Our target is a DUF4440 domain-containing protein from Actinomycetota. Its site combines largely hydrophobic strands with short helical stretches and several loops, one of them rich in proline.

Here is the target: MRSTENEIRDLGARWADAEVRGDTEALDAMTTADFTLVGPLGFVLGKPQWLQRYRGGDLVTEKLDWTEVDVRDHGTAAVSVGVHTQEGTHQGNRVDGRFRVTHVFVRDDDRWLIAGIHLSPIGGPPPFARPEAPGR

And here is the starting design, an 80-residue minibinder with three helices: MTKEERLAALRKLRDQLRELHANPDSDMDPEDYYKQISAIKSALKKVEDGDEDANAEIDKLIEEIKEIANYLFSLLAPEP

Predicted complex (target, then binder):
Amino acid sequence: MRSTENEIRDLGARWADAEVRGDTEALDAMTTADFTLVGPLGFVLGKPQWLQRYRGGDLVTEKLDWTEVDVRDHGTAAVSVGVHTQEGTHQGNRVDGRFRVTHVFVRDDDRWLIAGIHLSPIGGPPPFARPEAPGR
Amino acid sequence: MTKEERLAALRKLRDQLRELHANPDSDMDPEDYYKQISAIKSALKKVEDGDEDANAEIDKLIEEIKEIANYLFSLLAPEP
């Protein structure tokens, strides 16, 4: 019998592989029907909007690592905090970066599904750039 | 880098910054936009004029603006 931590780490590995392959069927199967992603600027994507980024071919993930992962098991729910290090393009623009990422998992019978993702950038803007718009 | 490569890189960065500036969801600071666009225009003129003494400064500018553009685009389309 696998521990919750091992099951969630395995799910995360399948997730990263699905993202690099752009496999929206796999991503859909790993997420709850009401899945949401909160982006680093506070935008919110529901599952249809989130998957459409891959289906259109606009978003290409070349590399995605999930590291420094801490998993907290709450029985029928779990929460992880880790680091996504990504390389890729969106509509021809580089979108490489490091993000502190929280995943929320719910248990559905014998499997875990991702219910939500929240990202925050690590490191902030380049030191020679002006601060972002007011509200920093 | 050749003259032609510098011109192409500067024009691409100008277009990328214009895209970020025009996007209402972008976190691009308007004052930083105008600063960077002004620096690109000055660099384009120096390259067009054949001012090779400016090449090192221009190459540094290109790399700095690339990092700014990458950061801002990554916030708009992060990979979860």
């Amino acid at each position: 019998m696998r521990s919750t931590e091992n099951e969630i780490r395995d799910l995360g590995a399948r997730w990263a592989d699905a993202e690099v392959r752009g496999d929206t069927e796999a991503l859909d199967a790993m997420t709850t029907a009401d899945f949401t992603l909160v982006g680093p600027l506070g935008f919110v994507l529901g599952k249809p909007q989130w998957l459409q980024r891959y289906r259109g071919g606009d978003l290409v993930t070349e590399k995605l690592d999930w590291t420094e992962v801490d998993v907290r098991d709450h029985g029928t729910a779990a929460v992880s905090v880790g680091v996504h290090t990504q390389e890729g393009t969106h509509q021809g623009n580089r979108v490489d970066g490091r993000f502190r990422v929280t995943h929320v998992f719910v248990r559905d019978d014998d499997r875990w599904l991702i219910a939500g993702i929240h990202l925050s950038p690590i490191g902030g803007p380049p030191p020679f750039a002006r601060p972002e718009a007011p509200g920093r | 880098m050749t003259k032609e490569e510098r011109l192409a890189a500067l024009r691409k960065l100008r277009d990328q910054l214009r895209e970020l500036h025009a996007n209402p969801d972008s976190d691009m600071d308007p004052e930083d936009y105008y600063k960077q666009i002004s620096a690109i225009k000055s660099a384009l003129k120096k390259v067009e004029d054949g001012d090779e003494d400016a090449n090192a400064e221009i190459d540094k500018l290109i790399e700095e603006i690339k990092e700014i553009a990458n950061y801002l685009f990554s916030l708009l389309a992060p990979e979860p």

The binder's third helix lies against the target's N93 to D96 loop and its G124 to A129 stretch, and ends near target P40 and F43. All the structures and effects we discuss are computed predictions, plausible but unverified by measurement. Mutations are always in the binder, and each variant is built on, and compared with, the best design so far, the current lead.

We begin with P78->Y, at the end of helix 3. The proline rests on target P40, F43 and F99, and its backbone hydrogen-bonds to R53. The prediction is that this mutation may render the binder far more potent than the starting design. The binder shifts, and the tyrosine meets target L37, G39, P40, R53 and L119 while hydrogen-bonding to Q86. A large ring with a polar tip probably suits this hydrophobic patch and its polar rim. We carry Y78 forward.

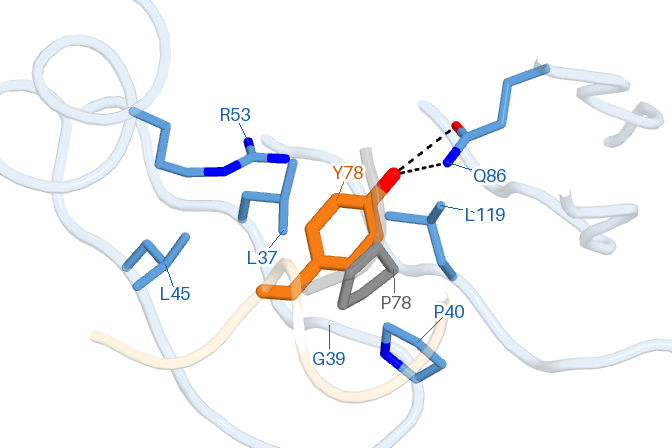
P78->Y is shown near target L37, P40, R53, Q86 and L119, with the old binder laid onto the new pose, the old side chain gray, the new one orange and target residues blue. Each close-up shows one of several predicted models, with close polar atoms joined by dashes; the text goes by what most predictions agree on, which may be fewer bonds.

Next come S74->F and L76->E in helix 3, where the serine touches target V95 and the leucine target L41. The computed verdict is strongly destabilizing for binding. No reliable arrangement of the complex emerges. Crowding at 74 or a charge beside a hydrophobic residue could each be responsible.

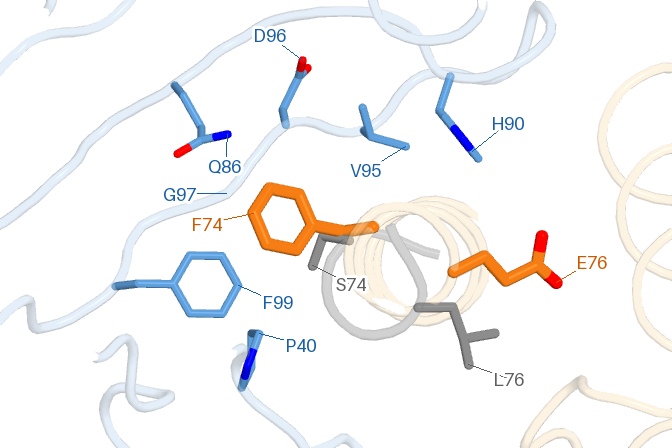
S74->F and L76->E are shown with target P40, H90, V95 and F99.

Now take E19->H in helix 1 and F73->I in helix 3. The glutamate only grazes target N93, while the phenylalanine lies against it. With both in place, the target is predicted to be engaged far worse than by the current lead. The binder cannot be placed with confidence, so loss of the flat ring is only a possible explanation.

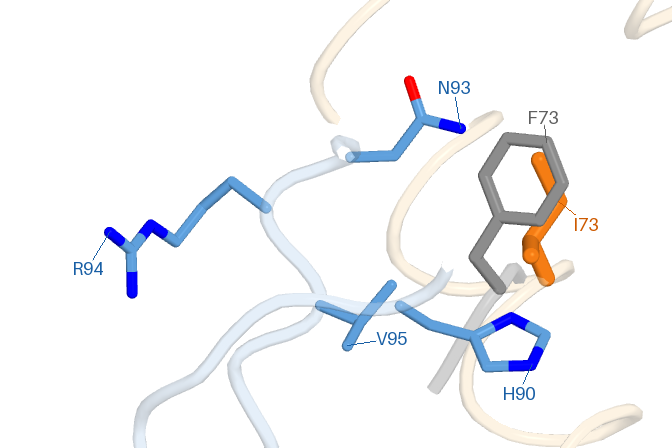
F73->I is shown with target H90, N93, R94 and V95.

N70->Y and Y71->F change neighbours in helix 3. The asparagine touches target R94 and D96 and hydrogen-bonds to the backbone of V95 and D96; the tyrosine covers target G124, P125 and P126. Together they may leave the binder far less potent, as modelled. Y70 keeps the packing without the hydrogen bonds, F71 loses G124, and binder L76 leaves target L41. The missing backbone bonds are a plausible cause, though neither mutation is tested alone.

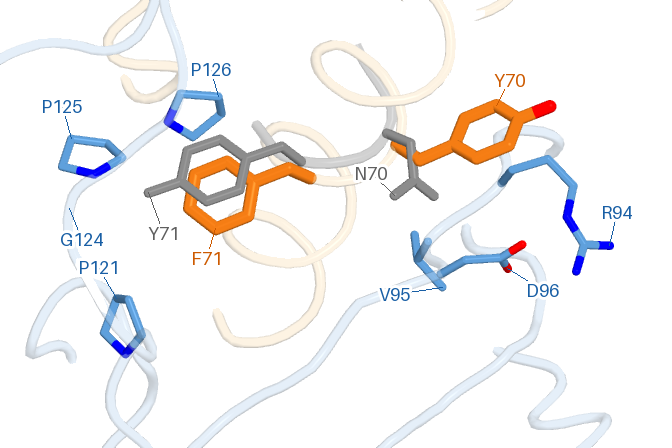
N70->Y and Y71->F are shown with target R94 to D96 and G124 to P126.

Consider D25->N, in a loop resting on target F43, with K35->A, in helix 2, where the lysine just brushes target A129. Here the predicted verdict is stabilizing. N25 stays on F43, A35 meets target R130, and binder E31 and D32 form salt bridges to that arginine. Binder L61 also reaches target F128. Removing a positive charge near R130 may let it approach, although the pair shares the credit. This becomes the current lead.

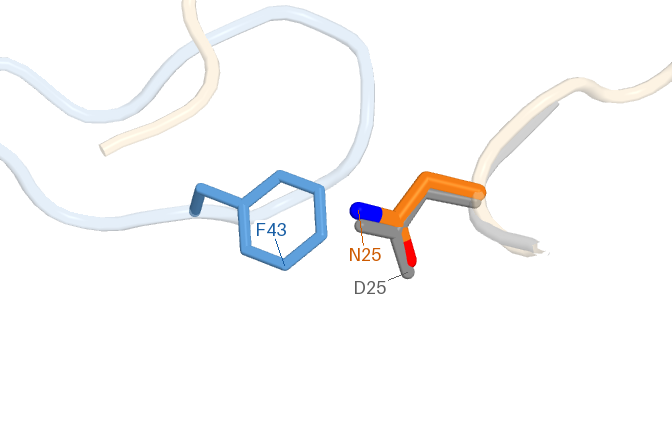
D25->N is shown beside target F43.

Back in helix 3, F73->L and S74->Q replace the residues on target N93 and V95, respectively. With these in place, modelled engagement is far worse. Both contacts persist and Q74 adds target F99, but binder D32 loses its salt bridge to target R130. The contacts hardly explain so large a drop; perhaps 73 needs its ring, or 74 needs to stay small.

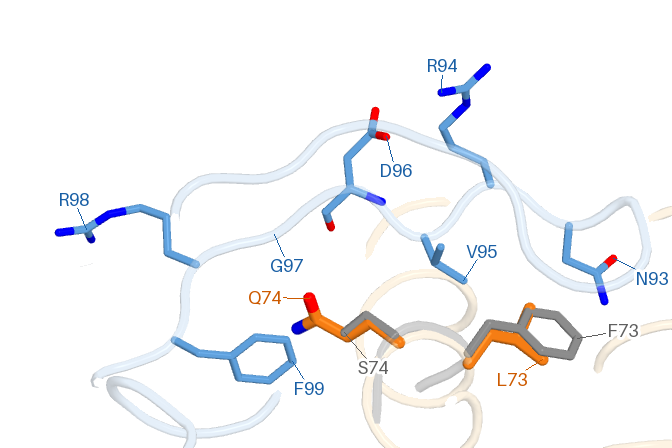
F73->L and S74->Q are shown with target N93, V95 and F99.

D27->P lies in the loop after helix 1, and L72->Y in helix 3. Neither old residue has a steady target contact in the current lead. By prediction, the pair may make the binder more potent. P27 settles on target L41 and Y72 on target P125. Binder D29 and D32 gain salt bridges to target R136, while the E31 bridge and two contacts with target F128 go. Rings suit these nonpolar partners, so either mutation could contribute. We keep both.

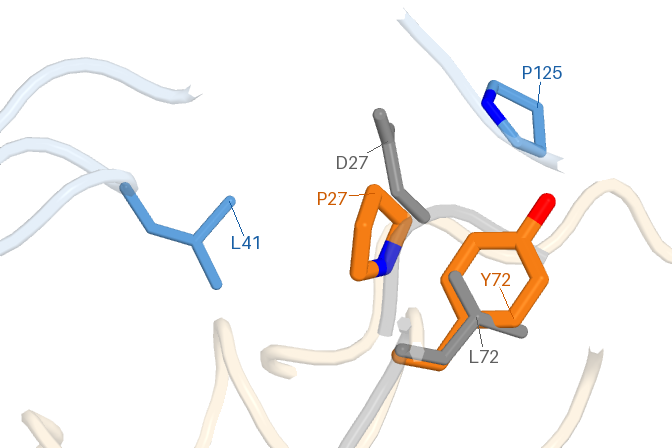
D27->P and L72->Y are shown with target L41 and P125.

Now E64->Q and E67->K, in helix 3. Both glutamates touch target F128, and E67 also touches P126. The computed verdict is roughly neutral, and the current lead stays. Q64 keeps F128 and hydrogen-bonds to the backbone of target P127, while K67 keeps P126. These positions probably pack through their carbon chains, with charge mattering little.

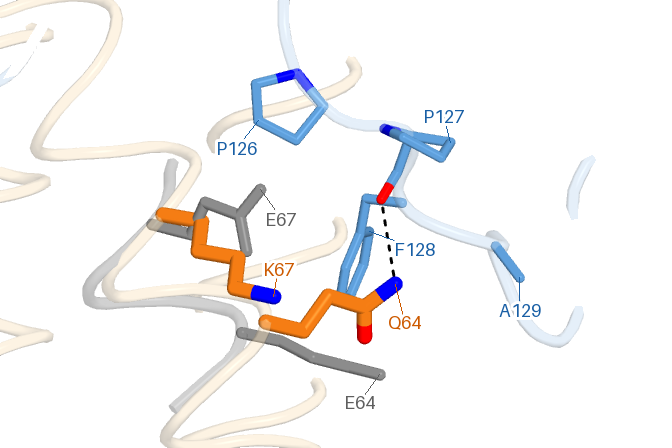
E64->Q and E67->K are shown with target P126 to A129.

In helix 2, Q36->Y replaces a glutamine that hydrogen-bonds to the backbone of target A129. With tyrosine there, the target is predicted to be engaged about as well as by the current lead. Y36 lies on target F128, as do binder L61 and I65, but both salt bridges to target R136 disappear. Gains and losses may cancel, and we retain glutamine.

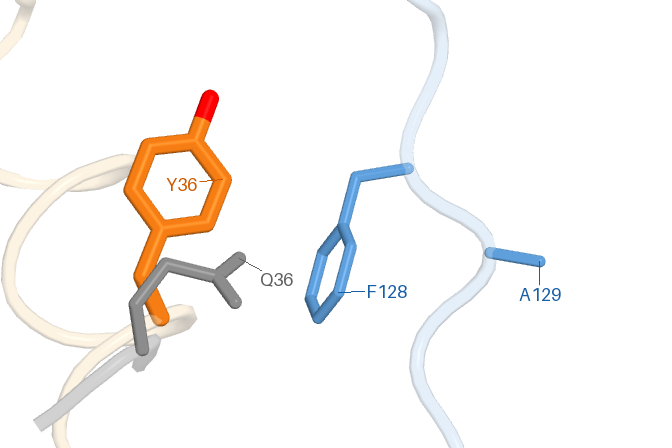
Q36->Y is shown with target F128 and A129.

F73->T changes only the ring that lies on target N93. It may render the binder less potent, according to the prediction. The threonine touches target V95 instead, and binder Q16 keeps contact with N93 but loses its hydrogen bond. This single mutation suggests that the broad face of phenylalanine supports that loop better, in keeping with the isoleucine and leucine variants.

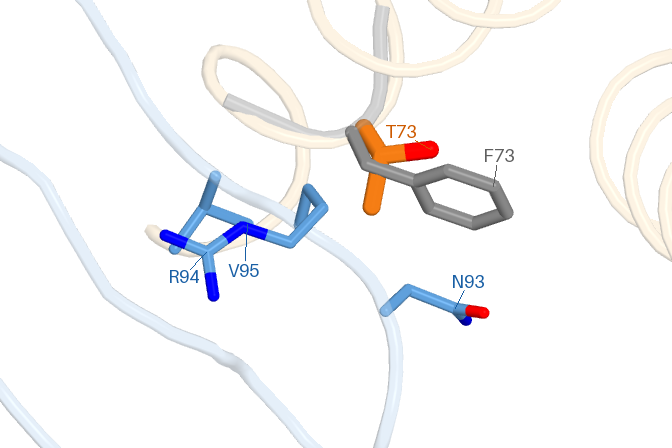
F73->T is shown with target N93, R94 and V95.

E19->T takes us back to the helix 1 glutamate at the fringe of target N93. The verdict, as modelled, is about neutral. Threonine makes no lasting target contact, so there was probably little to lose here. The current lead is unchanged.

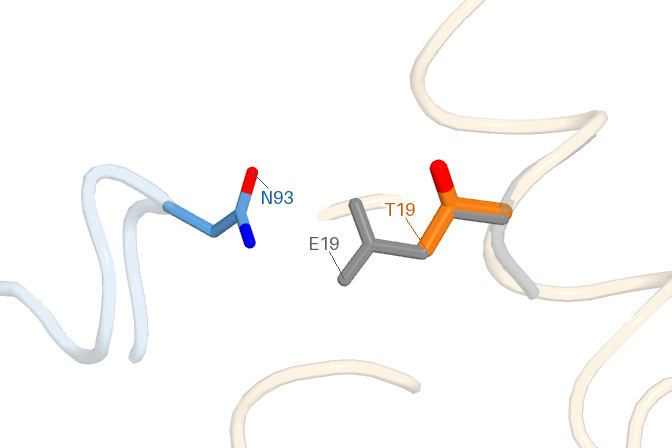
E19->T is shown with target N93.

We turn to D32->E with F73->I. The aspartate, in helix 2, touches target A129, R130 and P131 and pairs with R136; the phenylalanine sits on target N93. With this pair in place, expected engagement is worse. I73 still reaches N93, but E32 has no steady partner, and binder D29 loses its salt bridge too. The longer acid may fit poorly despite its identical charge, though losing the ring could also account for the result.

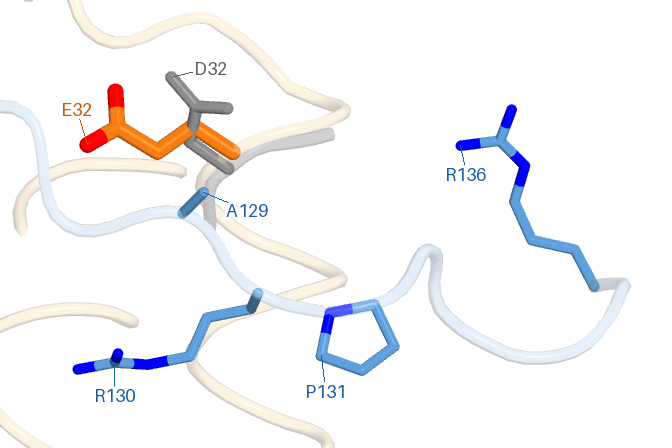
D32->E is shown with target A129, R130, P131 and R136.

A77->G and Y78->R alter the end of helix 3. The alanine touches target H90 and bonds through its backbone to R53, and the tyrosine occupies the patch around target L37 and L119. These mutations may make the binder far less potent in the prediction, which offers no trustworthy placement. Arginine would bring positive charge near target R53, and glycine could loosen the helix.

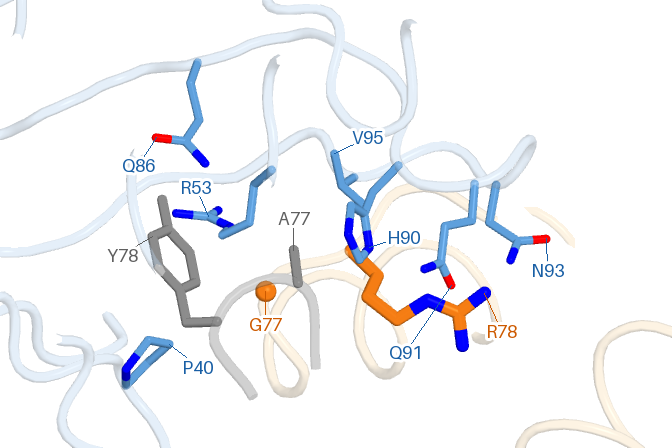
A77->G and Y78->R are shown near target P40, R53, Q86 and H90, with the variant laid onto the earlier design's pose.

Next are I68->V and E79->R. The isoleucine, in helix 3, contacts target F128 and A129, and the glutamate, in the tail, contacts target F43. The computed verdict is destabilizing. R79 stays on F43, but V68 only skims target P126 and F128, and the bridges to target R136 are lost. Valine may be too short, although we cannot separate that from the charge reversal.

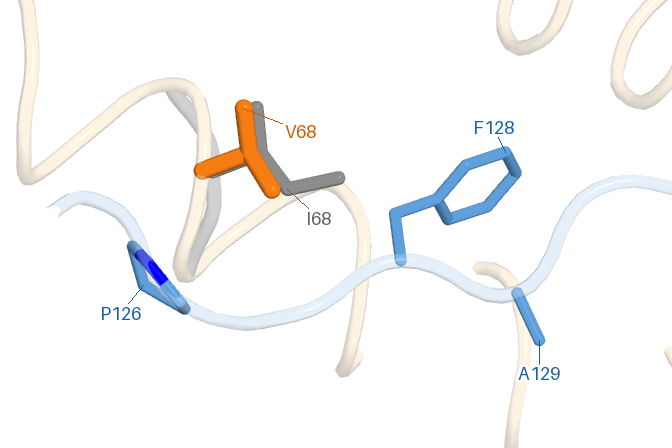
I68->V is shown with target P126, F128 and A129.

E64->Q and E67->A revisit the glutamates over target P126 and F128. With these in place, predicted engagement about matches the current lead, which we keep. Q64 scarcely reaches F128, and A67 still touches P126. The bridges to target R136 vanish here as well, so their loss alone seems a poor explanation for the setbacks elsewhere.

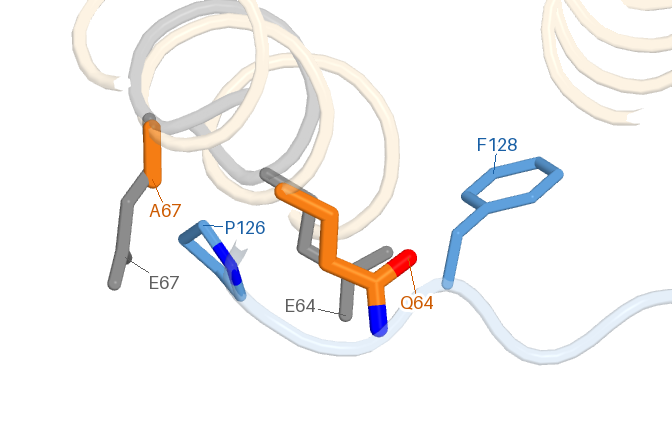
E64->Q and E67->A are shown with target P126 and F128.

Y71->A replaces the helix 3 ring spanning target G124, P125 and P126. As modelled, it may render the binder less potent. Alanine reaches only P125. Aromatic rings stack well against prolines, and a methyl group probably cannot replace that surface.

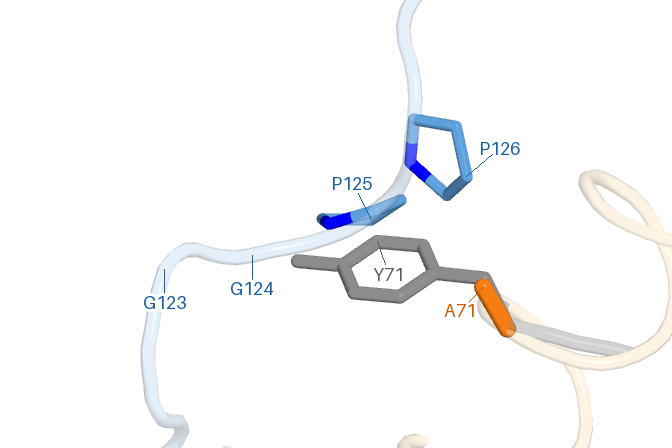
Y71->A is shown with target G123 to P126.

N25->I changes the loop asparagine resting on target F43. The predicted verdict is destabilizing for binding. Isoleucine still touches F43, while distant contacts rearrange, with binder E64 leaving target F128. The local contact does not explain this; possibly a branched side chain fits the loop's shape less well than asparagine or aspartate.

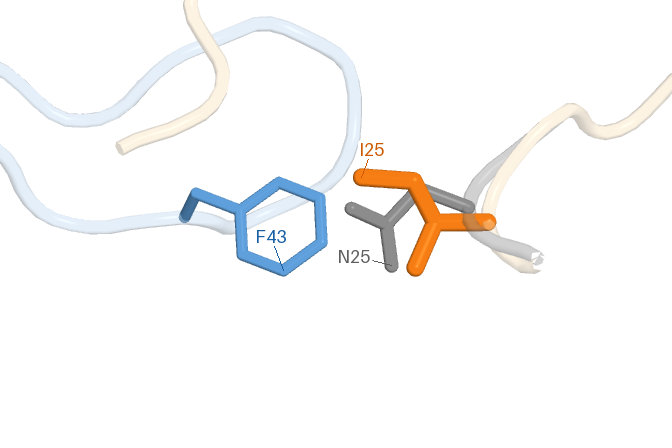
N25->I is shown beside target F43.

The best design overall therefore carries P78->Y, D25->N, K35->A, D27->P and L72->Y. It is predicted to bind far better than the start, with a confidently modelled interface.

Here is its sequence: MTKEERLAALRKLRDQLRELHANPNSPMDPEDYYAQISAIKSALKKVEDGDEDANAEIDKLIEEIKEIANYYFSLLAYEP

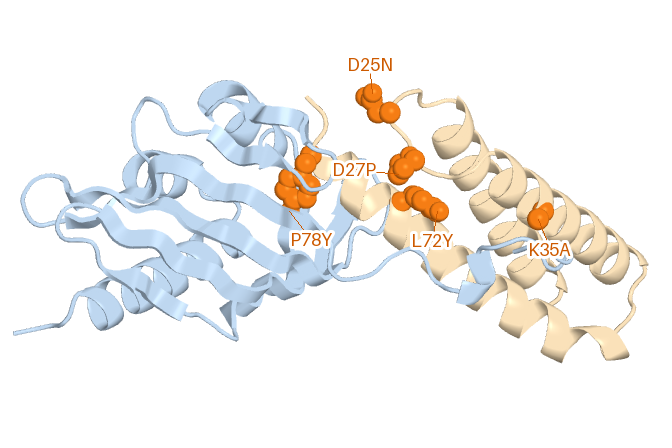
The whole final complex is shown with the target pale blue, the binder pale orange and the side chains that differ from the start as orange spheres.

So what does this target want? The predictions favor an interface carried by the binder's third helix, with aromatic side chains at three positions: Y78 on the patch around target L37 and L119, Y71 along the target's prolines, and F73 against target N93. Each is supported by a single mutation.

Paired mutations give less certain support for the rest. In the binder, the predictions favor a hydrogen-bonding asparagine at 70, a small residue at 74, hydrophobic I68 and L76, rings at 27 and 72, and asparagine at 25 together with alanine at 35. Binder positions 36, 64 and 67 look tolerant, as does 19 for threonine, and the salt bridges to target R136 appear replaceable. The predictions argue against shrinking the rings at 71 and 73 or putting isoleucine at 25 and, more tentatively, against bulk at 74 or charge at 76 and 78.